An arginine, positively charged and able to make both salt bridges and hydrogen bonds, stands out on the largely helical binding site of TsaB from Eubacteriaceae, the dimerization subunit of the tRNA threonylcarbamoyltransferase complex. The binder is an 82-residue miniprotein. Every structure and every conclusion about binding here comes from computation, not measurement.

Target sequence: MNTLTIDTSSIVASVAILNEEKLIGEMIINHQKKHSEKLMISVDHLLTDGGLSIKDIDVFGIVSGPGSFTGLRIGMATIKGFAQALNKPVVGVSTLEGLAMNIPFANGLVCPILDAQRNQTYTGAFHFEGGHLVRDMEDSVLEIDVLLEFLKNRKEPIYFLGDGLPRFSETLLKACPTGVSVPNYLNMNRASSAAALVLERALKGKVSHYREIEPVYIRPSYAEEHKK

Starting binder: MTKEEILKEYLEFQKKYKKNDSSLIKSSIAILQRVLEYALESDDEDDAEDLFSLFQSAQEYAEKAKEKEDDDDDDDDDDDFR

Predicted structure:
Amino acid sequence: MNTLTIDTSSIVASVAILNEEKLIGEMIINHQKKHSEKLMISVDHLLTDGGLSIKDIDVFGIVSGPGSFTGLRIGMATIKGFAQALNKPVVGVSTLEGLAMNIPFANGLVCPILDAQRNQTYTGAFHFEGGHLVRDMEDSVLEIDVLLEFLKNRKEPIYFLGDGLPRFSETLLKACPTGVSVPNYLNMNRASSAAALVLERALKGKVSHYREIEPVYIRPSYAEEHKK
Amino acid sequence: MTKEEILKEYLEFQKKYKKNDSSLIKSSIAILQRVLEYALESDDEDDAEDLFSLFQSAQEYAEKAKEKEDDDDDDDDDDDFR
Repeated sequence: MNTLTIDTSSIVASVAILNEEKLIGEMIINHQKKHSEKLMISVDHLLTDGGLSIKDIDVFGIVSGPGSFTGLRIGMATIKGFAQALNKPVVGVSTLEGLAMNIPFANGLVCPILDAQRNQTYTGAFHFEGGHLVRDMEDSVLEIDVLLEFLKNRKEPIYFLGDGLPRFSETLLKACPTGVSVPNYLNMNRASSAAALVLERALKGKVSHYREIEPVYIRPSYAEEHKK
Repeated sequence: MTKEEILKEYLEFQKKYKKNDSSLIKSSIAILQRVLEYALESDDEDDAEDLFSLFQSAQEYAEKAKEKEDDDDDDDDDDDFR
């Protein structure tokens, strides 16, 4: 079973082709203003170097959010287009689930932190049991103080990652004695991490039709708030 | 580029390629359709501009696939079983 997964939920654009045997290839581009220009070229490059055509993909994966309004739509349009044309199923993955999968060997709580502006974070909480991702908190937009109350009195290590770290790491690490900031090369969304969940869910038959998946936005875009 | 310009480009591209049975071209047409649907839902100029960049990339992808098919068909031996 070959999967192709796209993550354009943030400034980072990533594409991965994964099957049961290996990661065939991954592209990660952490360069603002180039997502939409390079996405199709990246897909073509990975397929060609992997010895695959697009019709060899059995399941399409998409990081459906939370994330940026425009970035999510770019990834969603691309995955829905492939799935529609090829009559293939899709699997949606949360941005926060995908980030947690960057550190599947973590021996504590994994707490992805996205910058949601206004002293808020889009966050969730996870841990691993027998190598499987387990959710401890729903994806939520929280004031930092509310998140700190959830993290209060924990004795296990707490791993923080995501684009909210520049804003919140000092506050989080002071309040959480067992807190750890994940290194910057593991501190971004990666399509290969999301693809691991896509493949797992697809093998269990947990798939969707392309019309059933929509982006999950953190906030309405500025344009949507001011359309009226 | 305006919503009307995106629609016009989609219709011209669809007309040029709608009878092509290539998986790559069919995928590109479907991506353009999804781009158009999202662009019609938004009045944000930055959003429309980024969606149009995806549109242009999908057009280029389809043009490359068509050129490969034309070259291969011209040079290919139909009796070759590969």

The binder meets the site with its second and third helices. Its Glu41 and Asp47 form salt bridges with that arginine, the target's Arg73, while its Ile31 and Leu54 rest on a mostly nonpolar surface nearby. Each trial makes one or more substitutions in the template, the best binder so far, and is compared with it.

Trial 1, p.Ser53Ala, is predicted to be harmless. Serine and alanine alike only graze the target's Ser36 and Glu37 from helix 3. The binder's Ser57 loses a hydrogen bond to the backbone of target Ser36, at no evident cost. The template stays.

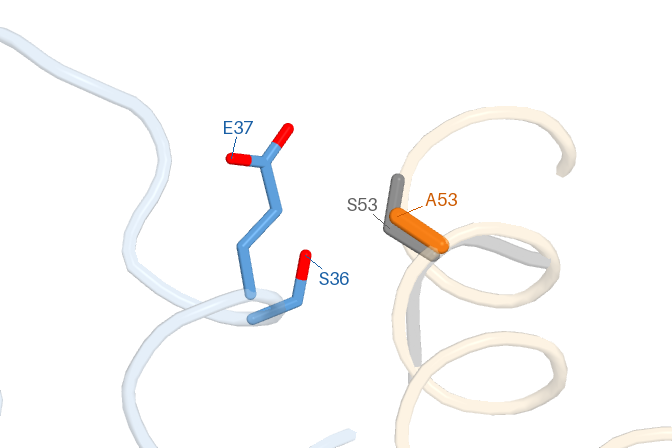
p.Ser53Ala beside target Ser36 and Glu37, with the old side chain gray, the new one orange and target residues blue. Each close-up shows one of several predicted models, with close polar atoms joined by dashes; some don't hold up in repeat predictions, and the text doesn't count them.

Trial 2 combines p.Ala30Ile and p.Gln33Ser in helix 2, for a predicted loss. In the template, Ala30 lies against the target's Gly81 and Gln84, and Gln33 hydrogen-bonds to that same glutamine. The variant cannot be placed reliably. Isoleucine may be too bulky or serine too short, but the pairing hides which matters.

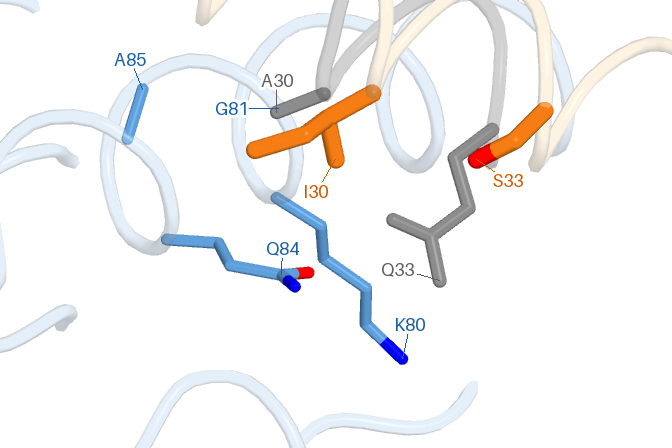
p.Ala30Ile and p.Gln33Ser with target Lys80, Gly81, Gln84 and Ala85.

Trial 3, p.Asp43Tyr with p.Asp44Trp, comes out far behind in the prediction. Neither loop aspartate holds a steady contact with the target, yet with two aromatics in their place the binding pose becomes uncertain. The contacts do not explain this.

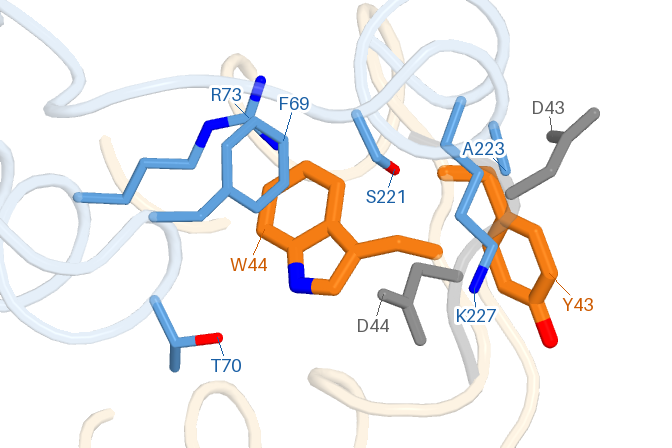
p.Asp43Tyr and p.Asp44Trp with target residues including Phe69, Thr70 and Arg73.

In trial 4, p.Asp47Arg and p.Ala58Glu give what is expected to be a much weaker binder. Asp47, in helix 3, touches target Phe69, hydrogen-bonds to Thr70 and pairs with Arg73, whereas Ala58 just brushes target Met40. No dependable pose emerges. Facing one arginine with another is a plausible cause, though the new glutamate may contribute.

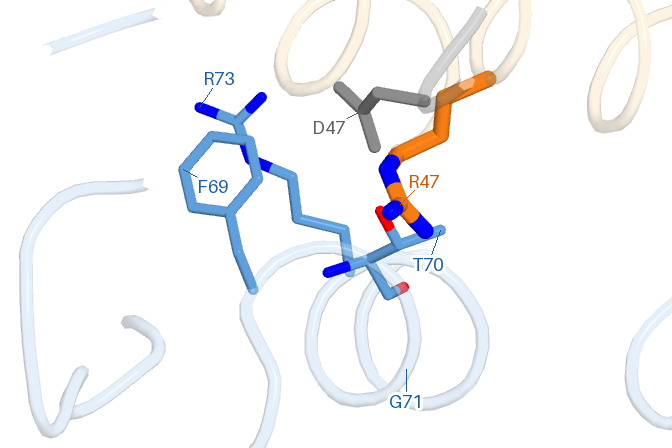
p.Asp47Arg laid onto the earlier design's pose, with target Phe69, Thr70, Gly71 and Arg73.

Trial 5, p.Gln33Glu, is predicted to be helpful. Glutamate keeps glutamine's length and its hydrogen bond to target Gln84 while adding a negative charge. Since the contact is the same, the reason for the gain is unclear. This variant becomes the template.

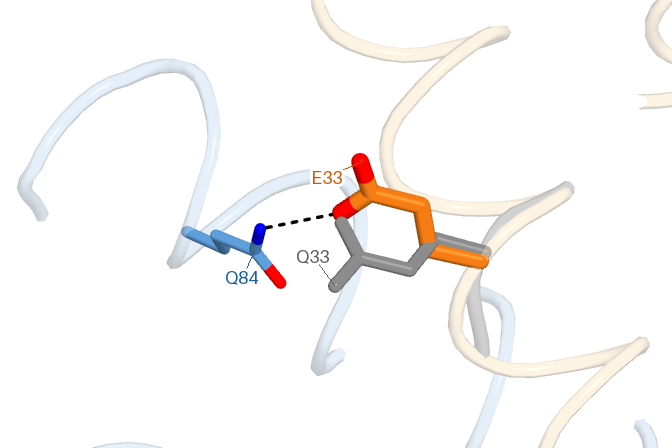
p.Gln33Glu with target Gln84.

Trial 6, p.Val35Ile, brings a large predicted loss. Val35, in helix 2, makes only glancing contact with target Ala77, but one extra carbon leaves the complex without a trustworthy pose. There may be little spare room here.

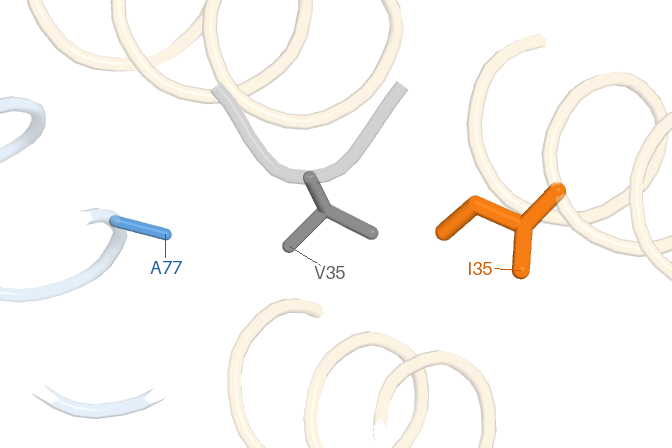
p.Val35Ile laid onto the earlier design's pose, with target Ala77.

Trial 7 pairs p.Leu54Tyr with p.Asp80Leu and comes out ahead in the prediction. Leu54, in helix 3, rests on target Ile74. Tyrosine keeps that contact, spreads onto the target's Ser36, Leu39 and Met40, and hydrogen-bonds to its Thr78. A broad ring tipped with a hydroxyl suits such a surface, greasy but with a polar partner within reach.

Elsewhere, binder Ser57 settles against target Glu37, and binder Tyr61 gains a hydrogen bond to target Asp44. The binder's Glu33, Asp50 and Ser57 lose their hydrogen bonds. Position 80 has no steady target contact before or after, so the tyrosine is the likelier source of the gain, though it is not tested alone. Both substitutions enter the template.

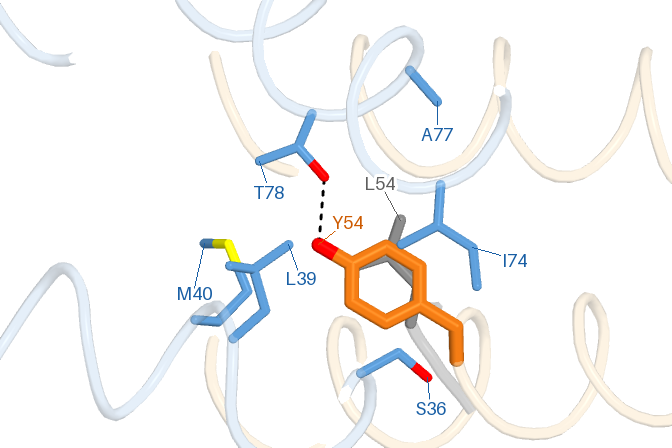
p.Leu54Tyr with target Ser36, Leu39, Met40, Ile74, Ala77 and Thr78.

Trial 8, p.Ile31His, is predicted to be very harmful. From helix 2, Ile31 nestles among the target's Met40, Thr78, Gly81 and Phe82. With histidine, the binder finds no convincing placement. A flat, polar ring is probably a poor replacement for a branched hydrocarbon here.

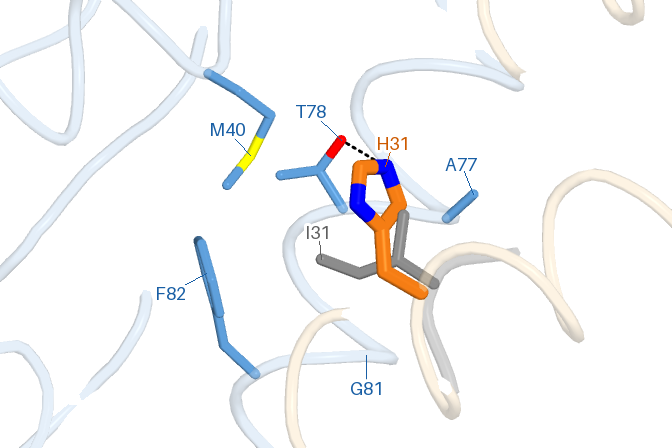
p.Ile31His with target Met40, Ala77, Thr78, Gly81 and Phe82.

Trial 9, p.Glu41Asp, leaves the prediction about level. In this template Glu41, at the end of helix 2, only skims target Arg73, and the shorter aspartate has no steady contact. There seems to be little to lose, and the template is unchanged.

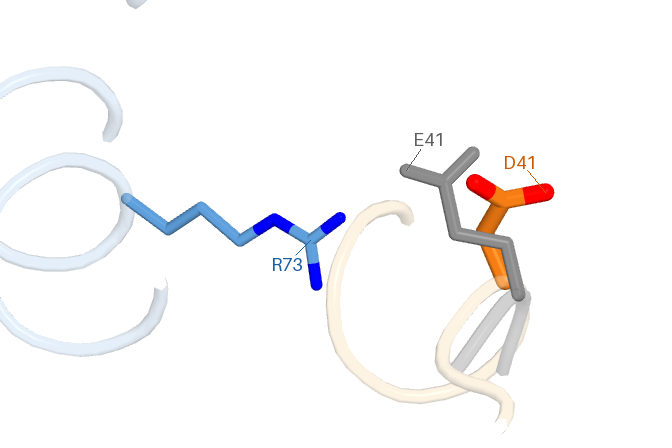
p.Glu41Asp with target Arg73.

Trial 10, p.Arg34Gln with p.Tyr38Trp, is far inferior by the score. Arg34, in helix 2, lies along target Ala77 and Lys80 and hydrogen-bonds to Gln84; glutamine keeps only Ala77. One turn along, tryptophan retains Tyr38's contacts with target Arg73 and Ala77 and adds Met76 and Pro215. Binder Ile31 also reaches target Ala77. The added contacts do not rescue the design, although either substitution could be responsible for the loss.

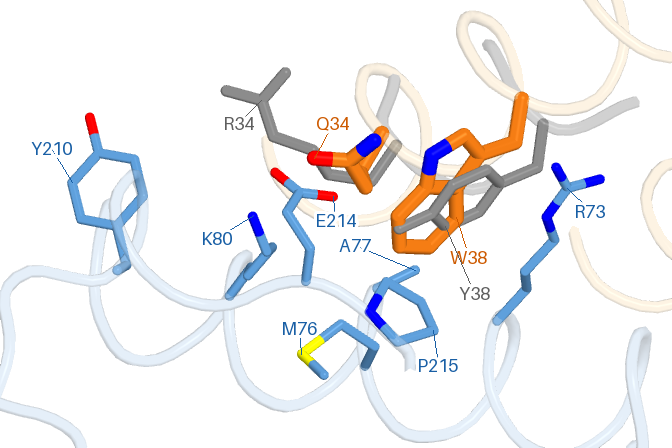
p.Tyr38Trp and p.Arg34Gln with target residues including Arg73, Met76, Ala77, Lys80 and Pro215.

Trial 11, p.Arg34His, yields a predicted gain. Histidine preserves arginine's contacts with target Ala77 and Lys80 and the hydrogen bond to Gln84, and it also meets target Tyr210. Its ring can both pack and hydrogen-bond, and being mostly neutral, it may sit more comfortably beside a lysine. His34 is carried forward.

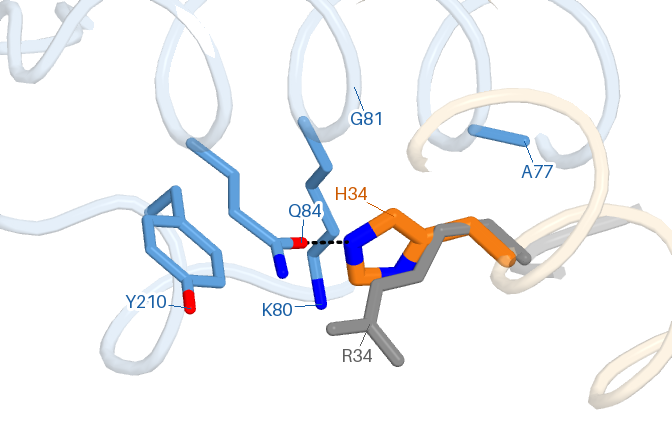
p.Arg34His with target Ala77, Lys80, Gly81, Gln84 and Tyr210.

Trial 12, p.Ser23Asn with p.Ser27Asp, falls far behind in the prediction. Early in helix 2, Ser23 rests on target Lys55, which asparagine hardly reaches. Aspartate keeps Ser27's contact with target Phe82 and adds Ala85. A charge against these nonpolar residues could be costly, but its effect is not isolated.

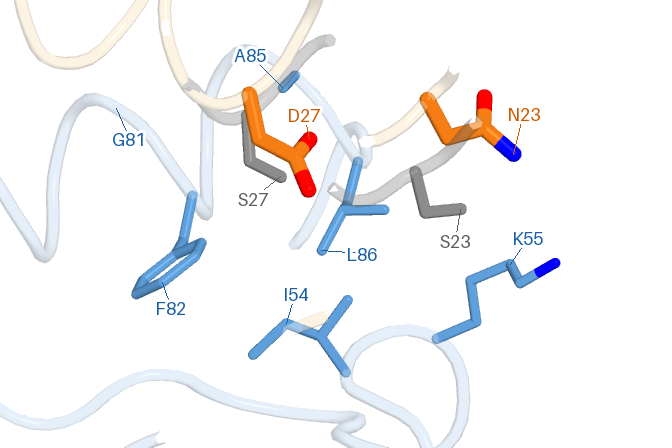
p.Ser27Asp and p.Ser23Asn with target residues including Lys55, Phe82 and Ala85.

Trial 13, p.Ser42Trp, is expected to give a weaker binder. The loop serine only grazes target Arg73, whereas tryptophan lies against both Arg73 and Phe69. The extra contact does not account for a loss; perhaps the bulky ring disturbs the loop or the arginine's surroundings.

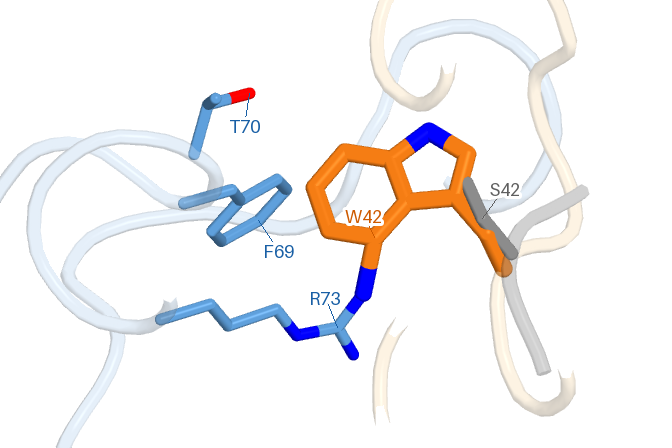
p.Ser42Trp with target Phe69, Thr70 and Arg73.

Trial 14 tries p.Glu41Asp on the template that now carries His34, and it is predicted to be harmless. Both acids make only marginal contact with target Arg73, so the template keeps its glutamate.

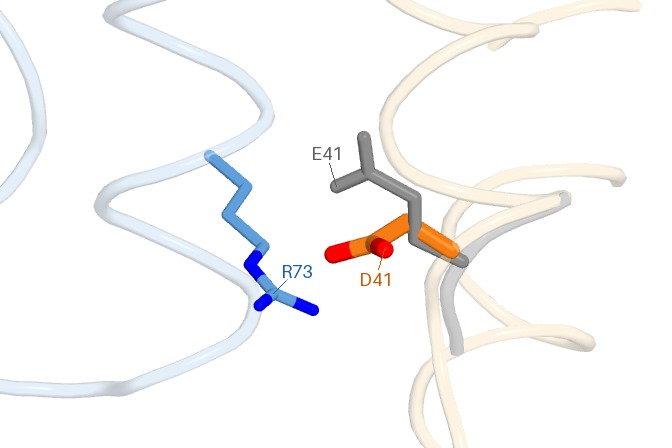
p.Glu41Asp with target Arg73.

Trial 15, p.Glu33Lys together with p.Glu41Asp, is superior by the score. Glu33 has only a faint contact with target Gln84, and lysine has no steady contact at all. Asp41 now forms a salt bridge with target Arg73. Because the aspartate alone makes no difference on this template, the gain appears to need Lys33, by itself or in combination, though the contacts do not show how it acts. Both substitutions join the template.

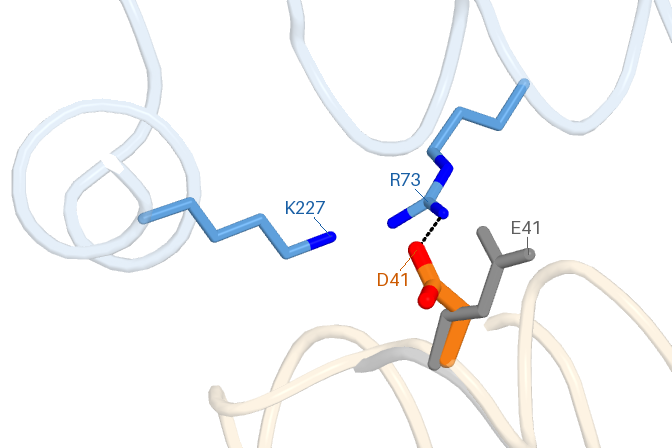
p.Glu41Asp with target Arg73 and Lys227.

Trial 16, p.Ile31Tyr with p.Tyr54Met, produces a large predicted loss. Tyr31 touches target Ala77 and Thr78 but gives up isoleucine's hold on Met40, Gly81 and Phe82. Met54 keeps target Ser36 and Ile74 but loses Leu39, Met40 and the hydrogen bond to Thr78. Binder Val35 also leaves target Ala77. Packing thins at both positions, so neither can be blamed alone.

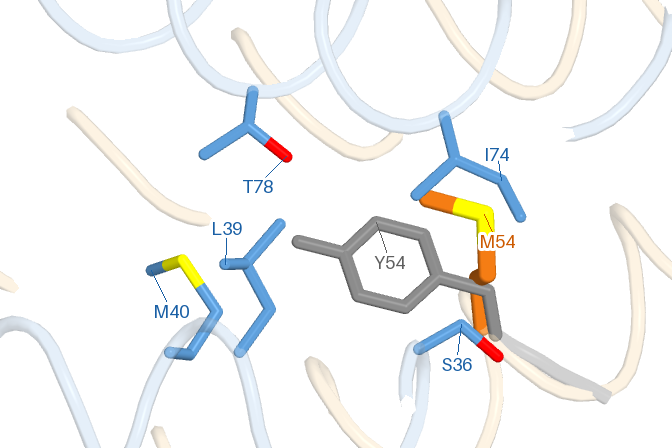
p.Tyr54Met with target Ser36, Leu39, Met40, Ile74 and Thr78.

Trial 17, p.Ile31Met with p.Ala58Ser, is predicted to be harmful. Methionine still reaches target Met40 and Thr78 but misses Gly81 and Phe82, while position 58 just brushes Met40 with either residue. This suggests that shape matters at position 31 as well as greasiness, although the serine may play a part.

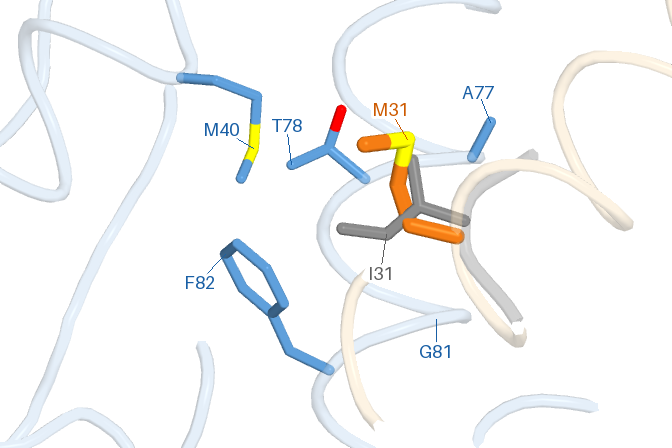
p.Ile31Met with target Met40, Ala77, Thr78, Gly81 and Phe82.

The best design overall is the template from trial 15, which carries p.Gln33Lys, p.Arg34His, p.Glu41Asp, p.Leu54Tyr and p.Asp80Leu. It is expected to be a much stronger binder than the starting design, and its interface is modelled with confidence.

Final binder: MTKEEILKEYLEFQKKYKKNDSSLIKSSIAILKHVLEYALDSDDEDDAEDLFSYFQSAQEYAEKAKEKEDDDDDDDDDDLFR

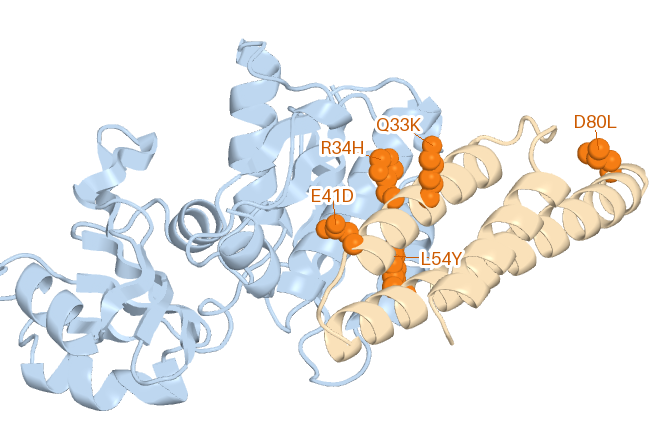
The final complex, with the target pale blue, the binder pale orange and the side chains that differ from the start as orange spheres.

For this target, the predictions favor a closely fitted nonpolar core with polar partners around it. The core calls for a branched isoleucine at binder position 31, against target Met40, Thr78, Gly81 and Phe82, and a tyrosine at 54 that spans target Leu39, Met40 and Ile74 and hydrogen-bonds to Thr78. Histidine at 34 suits the target's Lys80, Gln84 and Tyr210. Aspartates at 41 and 47 pair with target Arg73, and binder Tyr38 and Tyr61 add packing along with hydrogen bonds to target Glu214 and Asp44, respectively. Position 33 needs no steady contact.

The predictions disfavor histidine at 31, enlarging Val35 and placing tryptophan at 42. Less certainly, since these come from paired substitutions, they argue against other replacements at 31, bulk at 30, aromatics at 43 and 44, an acid facing target Phe82 and a positive charge facing target Arg73. Side chains that match the local shape and charge are favored over those that merely touch more of the target.